# Binder variants against a DUF3168 domain-containing protein

The target was a DUF3168 domain-containing protein from Eubacteriales Family XIII. Incertae Sedis.

Target sequence: MRMEKRNGLGVIHVPNTLIARIIYRAMKIPECDEKIWPATPRGRQIGIVPGFNDSEFAMYISSKVDDEGGMYVEFSVIIRFGTSIRLLTKKLADNIAESMMDSFECGHLEMTINIAGVKSKRKAKRNIKVVHRYEKQFRTSN

Starting binder sequence: MTPEELEKRKKEVLERLEKLLADHPDFLKVDGLPEMIAEVVEDAKNAAVEVEVKDGYLTFRYKASKENPDFEDGPKNEIPLPKKKKN

Predicted structure:
Amino acid sequence: MRMEKRNGLGVIHVPNTLIARIIYRAMKIPECDEKIWPATPRGRQIGIVPGFNDSEFAMYISSKVDDEGGMYVEFSVIIRFGTSIRLLTKKLADNIAESMMDSFECGHLEMTINIAGVKSKRKAKRNIKVVHRYEKQFRTSN
Amino acid sequence: MTPEELEKRKKEVLERLEKLLADHPDFLKVDGLPEMIAEVVEDAKNAAVEVEVKDGYLTFRYKASKENPDFEDGPKNEIPLPKKKKN
Repeated sequence: MRMEKRNGLGVIHVPNTLIARIIYRAMKIPECDEKIWPATPRGRQIGIVPGFNDSEFAMYISSKVDDEGGMYVEFSVIIRFGTSIRLLTKKLADNIAESMMDSFECGHLEMTINIAGVKSKRKAKRNIKVVHRYEKQFRTSN
Repeated sequence: MTPEELEKRKKEVLERLEKLLADHPDFLKVDGLPEMIAEVVEDAKNAAVEVEVKDGYLTFRYKASKENPDFEDGPKNEIPLPKKKKN
């Protein structure tokens, strides 16, 4: 069965590894590079080696498709300390949504980005304390 | 875990998925499903895999196992079944 690009005939499932690849590529755009990394929900950074990163990260992605063909994607990241979460996640989400809309025909895409941790630049590793309040749920449309 | 034990786990996951598909053949109409299955089966070497069909959805998630306790439980993924009969 081939994906239907027109008329919306049938159910389309997007493999989580493709979603992970789209997310990883979005993390490498100049506005996001070196500021955000894939993570587990508990905040462990997932490896940055291409290929390995896609495979493990995909296992921590939630992909849901509802009866109307709407898509819901949720994933976790860690962010570099001092970065504006709002601006960074908007840049990331906008890029991901563009790539996903290009690859699929969906009338609704909801993206939830869980900020699971913050990565500090080591200065004196014994003195860094970071307390953040995380609330993440983004919808992106073009 | 040995390579043989890992291959056995992959086969067990594949057999479970094949049984689910046999009971719900309309899943074969879902674009991209064979690729998803191949990836879930490969991931069984890194995590326990939970799969089920419930309330018209195929769901799967990855979970920690005794062999890989550092793996965190993953979130659910859900795919609606295409209709095979009228509701």

All structures and binding effects described here, however plausible, were computed rather than measured.

## 1. D43N and P82K

Computationally, the candidate carrying D43N and P82K bound far more favorably than the starting design. In the binder's second helix, N43 lay against target M59 as D43 had, and a neutral amide may be easier than a carboxylate to place beside that hydrophobic side chain. Loop residue P82 had rested on target V11, whereas K82 found no lasting partner.

The pose also shifted. Binder E39 gained hydrogen bonds to the backbone of target N16 and T17, and binder Y57 to that of target D67. Target V11 lost its contact with binder V30 and its backbone hydrogen bond with binder D31. This candidate could not separate the mutations, and both were carried forward.

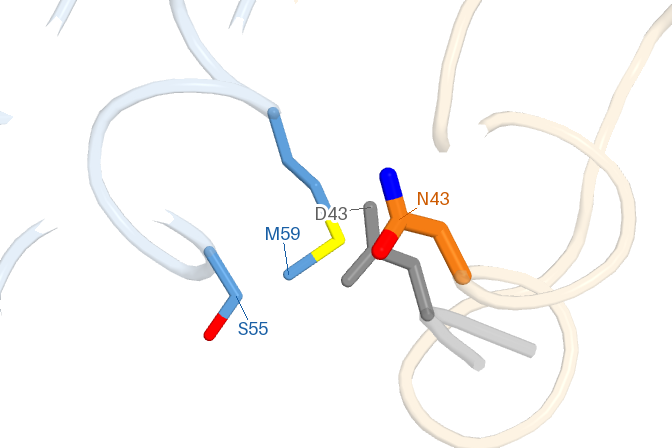
D43N beside target S55 and M59, with the old side chain in gray, the new one in orange and target residues in blue. Throughout, dashed lines are the polar contacts of just the one model drawn; the text counts only contacts that most of the models share.

## 2. P75V

Introducing P75V was predicted to lower binding sharply relative to the best design so far. The loop proline had nestled against target Y60, I61 and S62, and with valine the binder could not be placed reliably. Valine is also small and nonpolar, so the ring's shape or its restraint on the backbone probably mattered. P75 was kept.

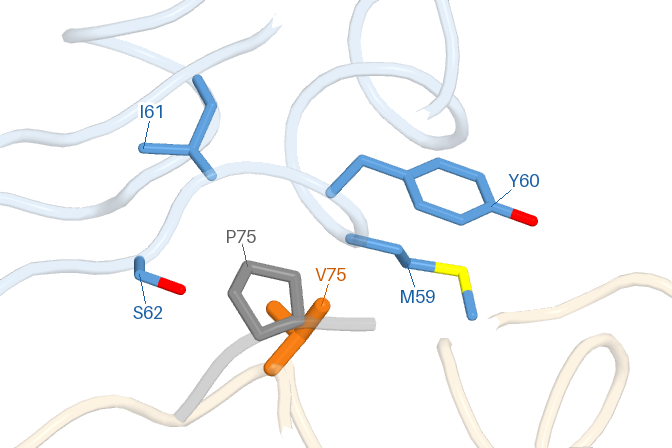
P75V with target M59, Y60, I61 and S62.

## 3. D31P and Y62L

D31P with Y62L: a much worse predicted binder than the best design so far. Binder loop residue D31 had touched target V11 and I12 and shared a backbone hydrogen bond with H13. Binder Y62, in the second strand, had leaned on target M59. No dependable complex emerged to show which mutation was responsible, and the pair was dropped.

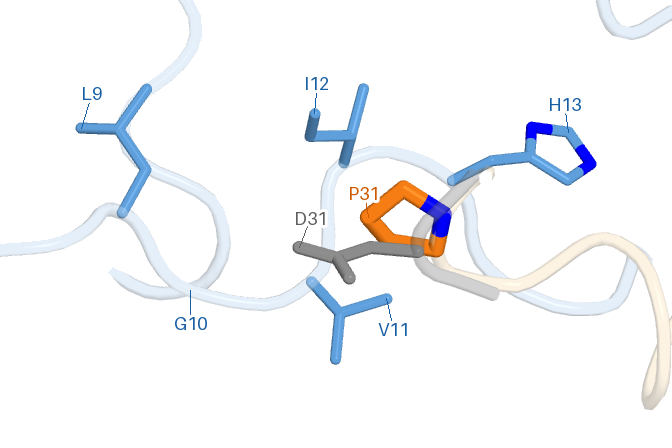
D31P laid onto the earlier design's pose, with target L9 through H13.

## 4. F71L and P75Y

In the calculations, the binder carrying F71L and P75Y bound far less favorably than the best design so far. Both positions lay in one binder loop, where F71 had covered target M59 and Y60, and P75 target Y60 through S62. The candidate had no well-defined binding mode. Shrinking one side chain while enlarging the other may have spoiled a close fit, and neither mutation was retained.

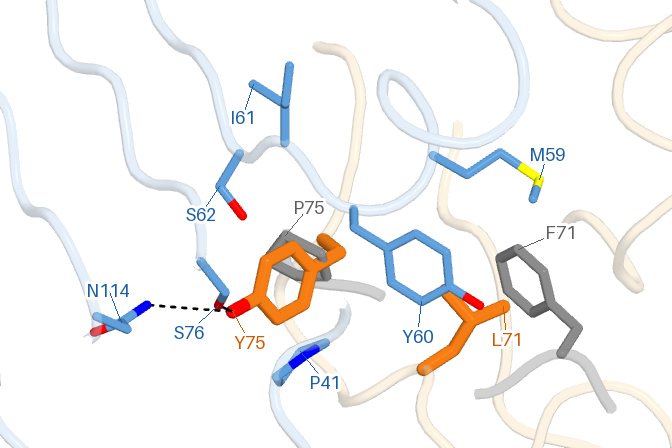
F71L and P75Y among target residues including P41, M59, Y60, I61 and S62.

## 5. Y62P

Introducing Y62P greatly lowered modelled binding compared with the best design so far. The tyrosine had contacted target M59, but the proline variant's position on the target was uncertain. Proline lacks a backbone NH and fits poorly within most strands, so it may have disturbed the binder's own sheet as well as removing the aromatic contact. Y62 stayed.

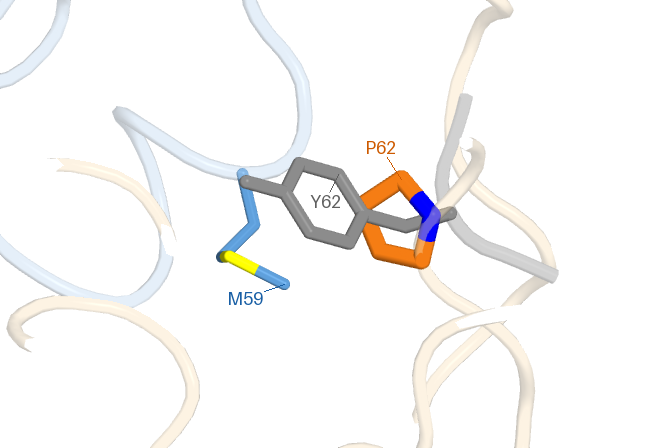
Y62P next to target M59.

## 6. G32N and E78Y

G32N with E78Y: a worse binder than the best design so far, by prediction. Binder loop residue G32 had only grazed target V11 and H13, while N32 settled against H13. In the binder's third strand, E78 had paired backbone to backbone with target S63 and V65. Y78 kept the S63 bond and the contact with target K64, but lost the V65 bond.

Binder Y57 gained contact with target K64 and binder N77 a hydrogen bond to target S63. However, Y57 no longer bonded to target D67, nor binder E39 to the backbone of target N16. Loosened strand pairing may have outweighed the gains. Both mutations were set aside.

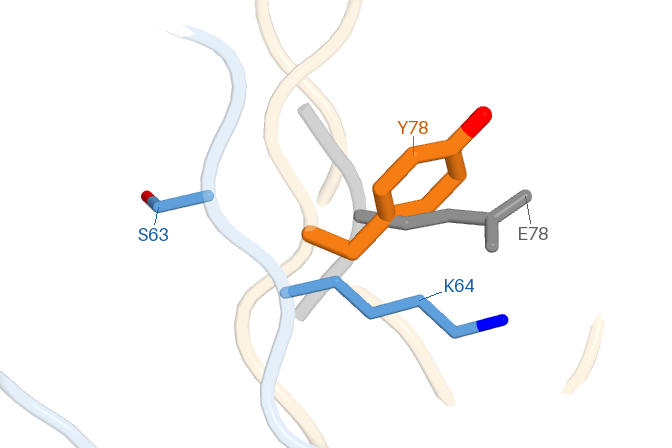
E78Y with target S63 and K64.

## 7. D31P

Computationally, the binder carrying D31P alone bound more favorably than the best design so far. D31 had contacted target V11 and I12 and bonded to the H13 backbone, whereas P31 only brushed these residues. Elsewhere, binder K83 came to rest on target L9 and G10.

The local contacts did not explain the improvement, although proline may have stiffened the loop usefully. The result also pointed to Y62L, alone or in combination, as the liability in candidate 3. D31P was carried forward.

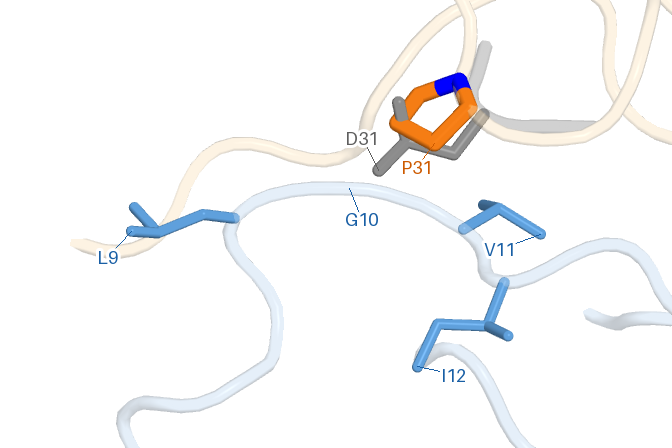
D31P with target L9, G10, V11 and I12.

## 8. K76V and K82P

Introducing K76V and K82P raised predicted binding above that of the best design so far. In the binder loop preceding the third strand, V76 preserved the lysine's backbone hydrogen bond to target S62. Neither lysine nor proline at loop position 82 held a persistent target contact. Binder L33 gained contact with target H13, while binder K83 left target L9 and G10, and binder K84 left target D67.

Valine favors an extended backbone and proline limits motion, so the benefit may have been conformational, though neither could be credited separately. Both were carried forward.

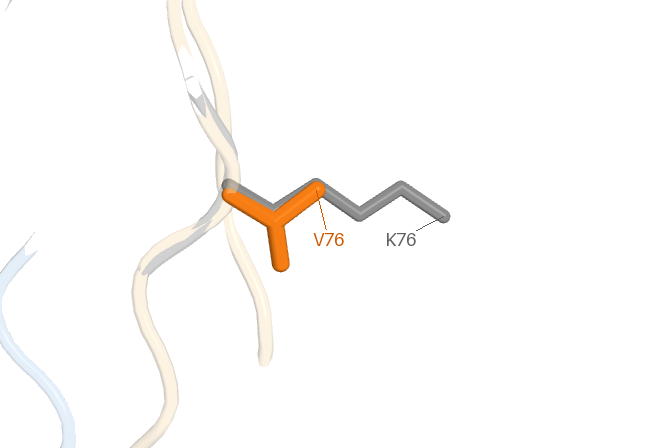
K76V, with no target residue near enough to be drawn.

## 9. N77E

N77E: a far weaker predicted binder than the best design so far. From the binder's third strand, N77 had hydrogen-bonded to target N16 and the S63 backbone while lying against S62. The glutamate variant gave no trustworthy complex. Being longer, charged and unable to donate a side-chain hydrogen bond, glutamate probably could not reproduce that bridge. It was not adopted.

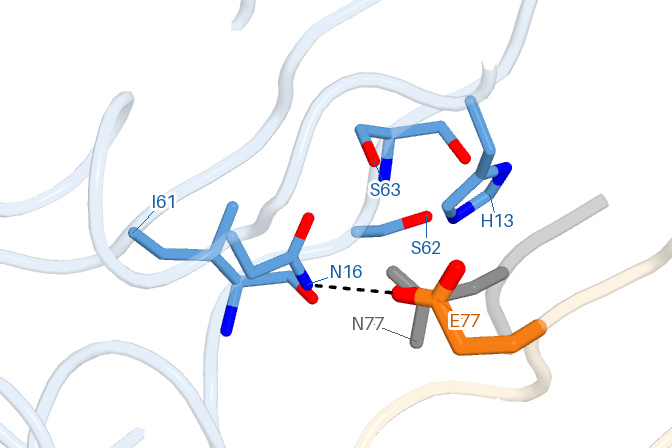
N77E with target H13, N16, I61, S62 and S63.

## 10. N77L

The binder carrying N77L was computed to bind much less favorably than the best design so far. Again no reliable arrangement was found. Leucine is close to asparagine in size, but its side chain cannot hydrogen-bond to target N16 or S63. This suggested that the site needed the polar amide as well as the right bulk, and N77 remained.

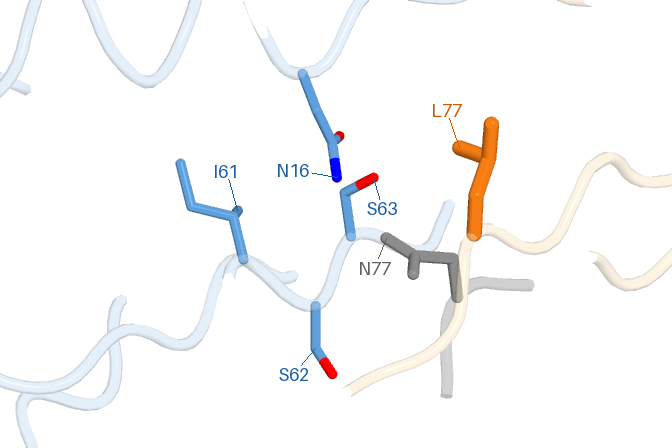
N77L with target N16, I61, S62 and S63.

## 11. N43D

Introducing N43D was predicted to drop binding far below that of the best design so far. The restored aspartate still touched target M59, but binder L33 lost target H13 and binder Y57 lost its hydrogen bond to target D67.

This reversal isolated position 43 and supported D43N as a major contributor in candidate 1. Because the side chains have nearly the same shape, the likely cost was partly shielding a charge from water beside methionine. N43 was retained.

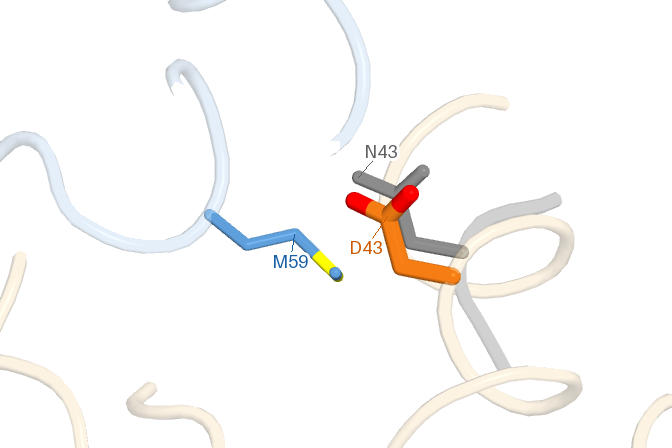
N43D beside target M59.

## 12. P31D and P75V

P31D with P75V: a much poorer computed binder than the best design so far. In that design, binder P31 lay against target I12 and shared a backbone hydrogen bond with H13, while binder P75 met target Y60 through S62. The candidate could not be positioned with confidence. P75V had been very damaging alone and could have sufficed here, although P31D also undid a favorable mutation. Neither was kept.

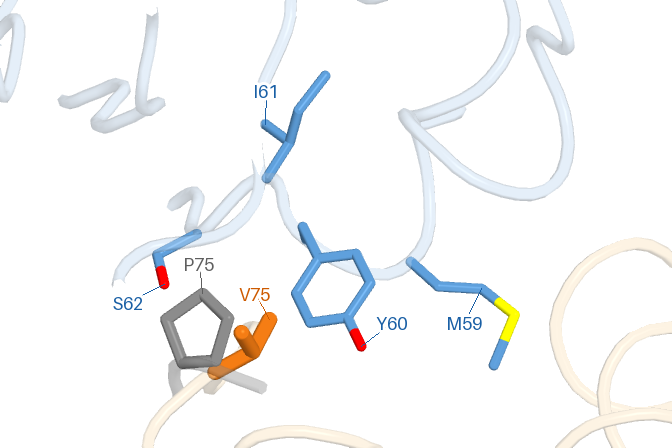
P75V alongside target M59 through S62.

## 13. L33I and I79Y

Computationally, the binder carrying L33I and I79Y bound comparably to the best design so far. In the binder's second helix, I33 touched target H13 as leucine had. In its third strand, Y79 kept the isoleucine's H13 contact, reached target V65 and hydrogen-bonded to target S63. Binder V76 also gained contact with target K64.

The added contacts brought no clear advantage, perhaps because accommodating tyrosine had a cost or the mutations offset each other. The pair was not carried forward.

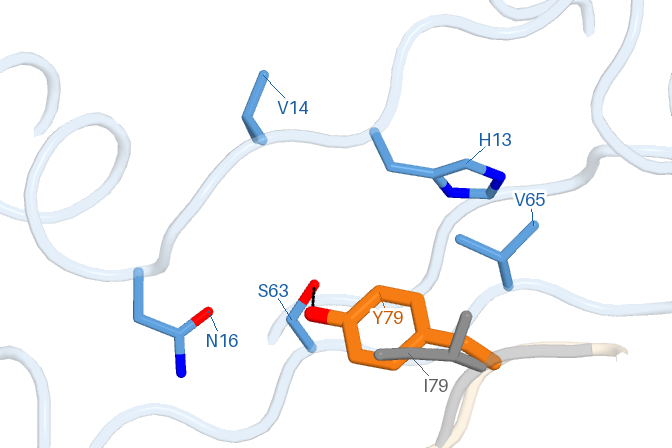
I79Y with target H13, V14, N16, S63 and V65.

## 14. L33I and Y62R

Introducing L33I and Y62R sharply reduced predicted binding against the best design so far. Binder I33 still met target H13, and R62 still met target M59, but binder E39 no longer rested on target T17.

Since L33I had appeared in a neutral pair, suspicion fell on Y62R, although it was not tested alone. A flexible, charged arginine was plausibly a poor substitute for an aromatic ring beside methionine. Both mutations were discarded.

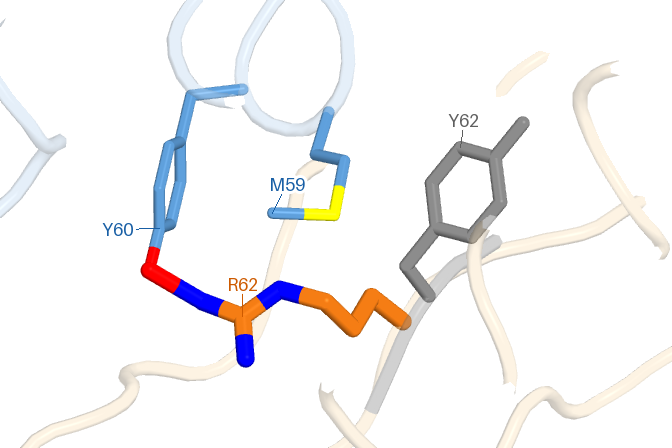
Y62R with target M59 and Y60.

## 15. E39Y and V53I

E39Y with V53I: a far worse modelled binder than the best design so far. From the binder's second helix, E39 had hydrogen-bonded to the backbone of target N16 and T17 and to the T17 side chain. Y39 lost these bonds, lying against target T17 and M59 and bonding to the S55 backbone instead. Binder L33 also lost target H13.

Position 53, in the binder's first strand, made no consistent target contact with either residue. E39Y was therefore the likelier cause, since a carboxylate suits the exposed NH groups at the start of a helix. Neither mutation was retained.

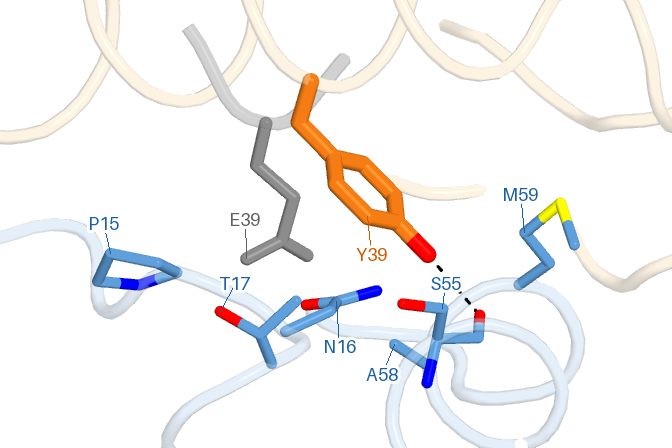
E39Y with target P15, N16, T17, S55, A58 and M59.

## 16. N77R

By calculation, the binder carrying N77R bound far less favorably than the best design so far. No convincing placement emerged. Arginine can donate hydrogen bonds, but its length and charge probably did not suit the space asparagine had bridged between target N16 and S63. Acidic, nonpolar and basic replacements had all fared badly, and N77 stayed.

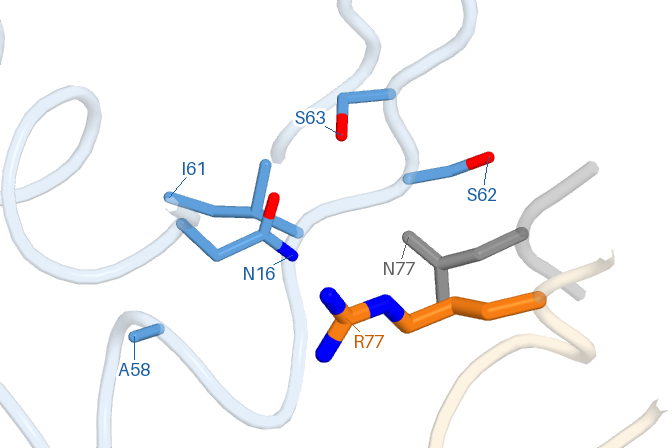
N77R with target N16, A58, I61, S62 and S63.

## 17. L33V and E72Q

Introducing L33V and E72Q lowered expected binding relative to the best design so far. The shorter binder V33 scarcely reached target H13. In the binder loop, Q72 kept the glutamate's contacts with target T40, R42 and Y60, including hydrogen bonds to T40 and Y60, but lost the bond to the R42 backbone. Either loss could have contributed, and both mutations were dropped.

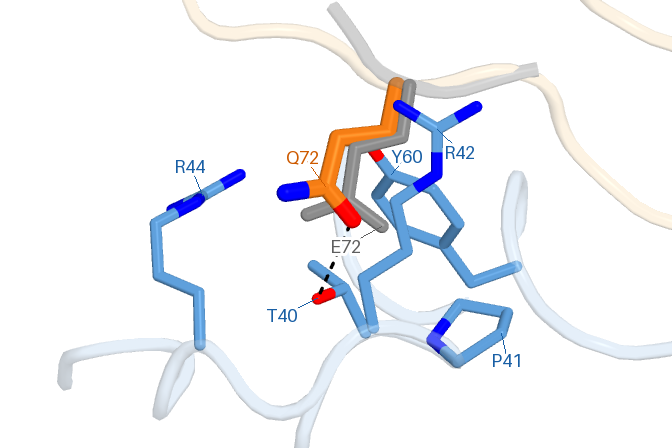
E72Q with target T40, P41, R42, R44 and Y60.

## 18. P31A and P82L

P31A with P82L: a weaker predicted binder than the best design so far. Binder A31 preserved the contact with target I12 and the backbone bond with H13, and L82, like P82, had no stable target partner. Binder L33, however, lost target H13. Replacing the prolines may have loosened their loops, although the individual effects were unresolved. Neither mutation was kept.

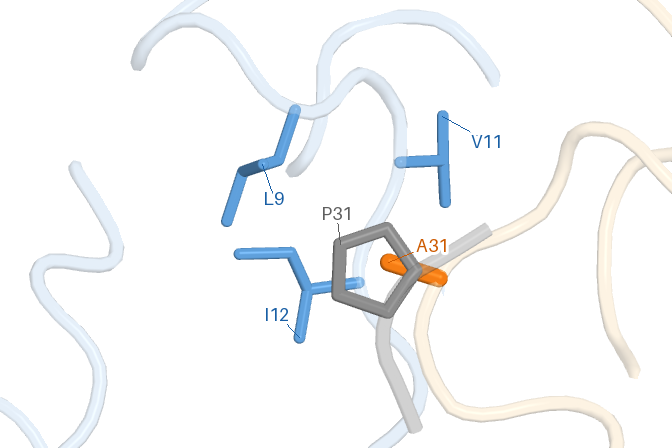
P31A with target L9, V11 and I12.

## Final design and target preferences

Candidate 8 was the best overall. It differed from the start by D31P, D43N and K76V, was predicted to bind far better, and had a confidently modelled interface.

Final binder sequence: MTPEELEKRKKEVLERLEKLLADHPDFLKVPGLPEMIAEVVENAKNAAVEVEVKDGYLTFRYKASKENPDFEDGPVNEIPLPKKKKN

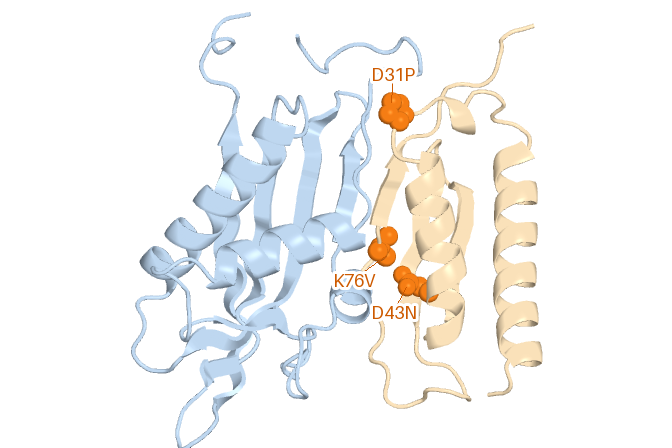
The whole final complex, with the target in pale blue, the binder in pale orange and side chains that differ from the start as orange spheres.

The predictions favored uncharged cover for target M59, supplied by binder N43, N46, Y62 and F71. An amide was preferred at binder position 43, tyrosine at 62, and proline at 75 against target Y60 through S62. They also favored precisely placed polar groups: the short amide of binder N77 between target N16 and S63, and probably the carboxylate of binder E39 at target N16 and T17. Support for binder E72 near target T40 and R42 was less direct.

The preferred model paired the backbone of binder E78 with target S63 and V65, and surrounded target H13 with the binder's nonpolar V30, L33, M36 and I79. Proline was favored at nearby binder position 31, while V76 and P82 were supported only as a pair.

On the binder, the predictions argued against charge at 43 or 62, proline at 62, and the tested replacements of P75 and N77. Added contacts did not by themselves improve predicted binding, and preserving the existing hydrogen bonds and loop shapes appeared to matter more.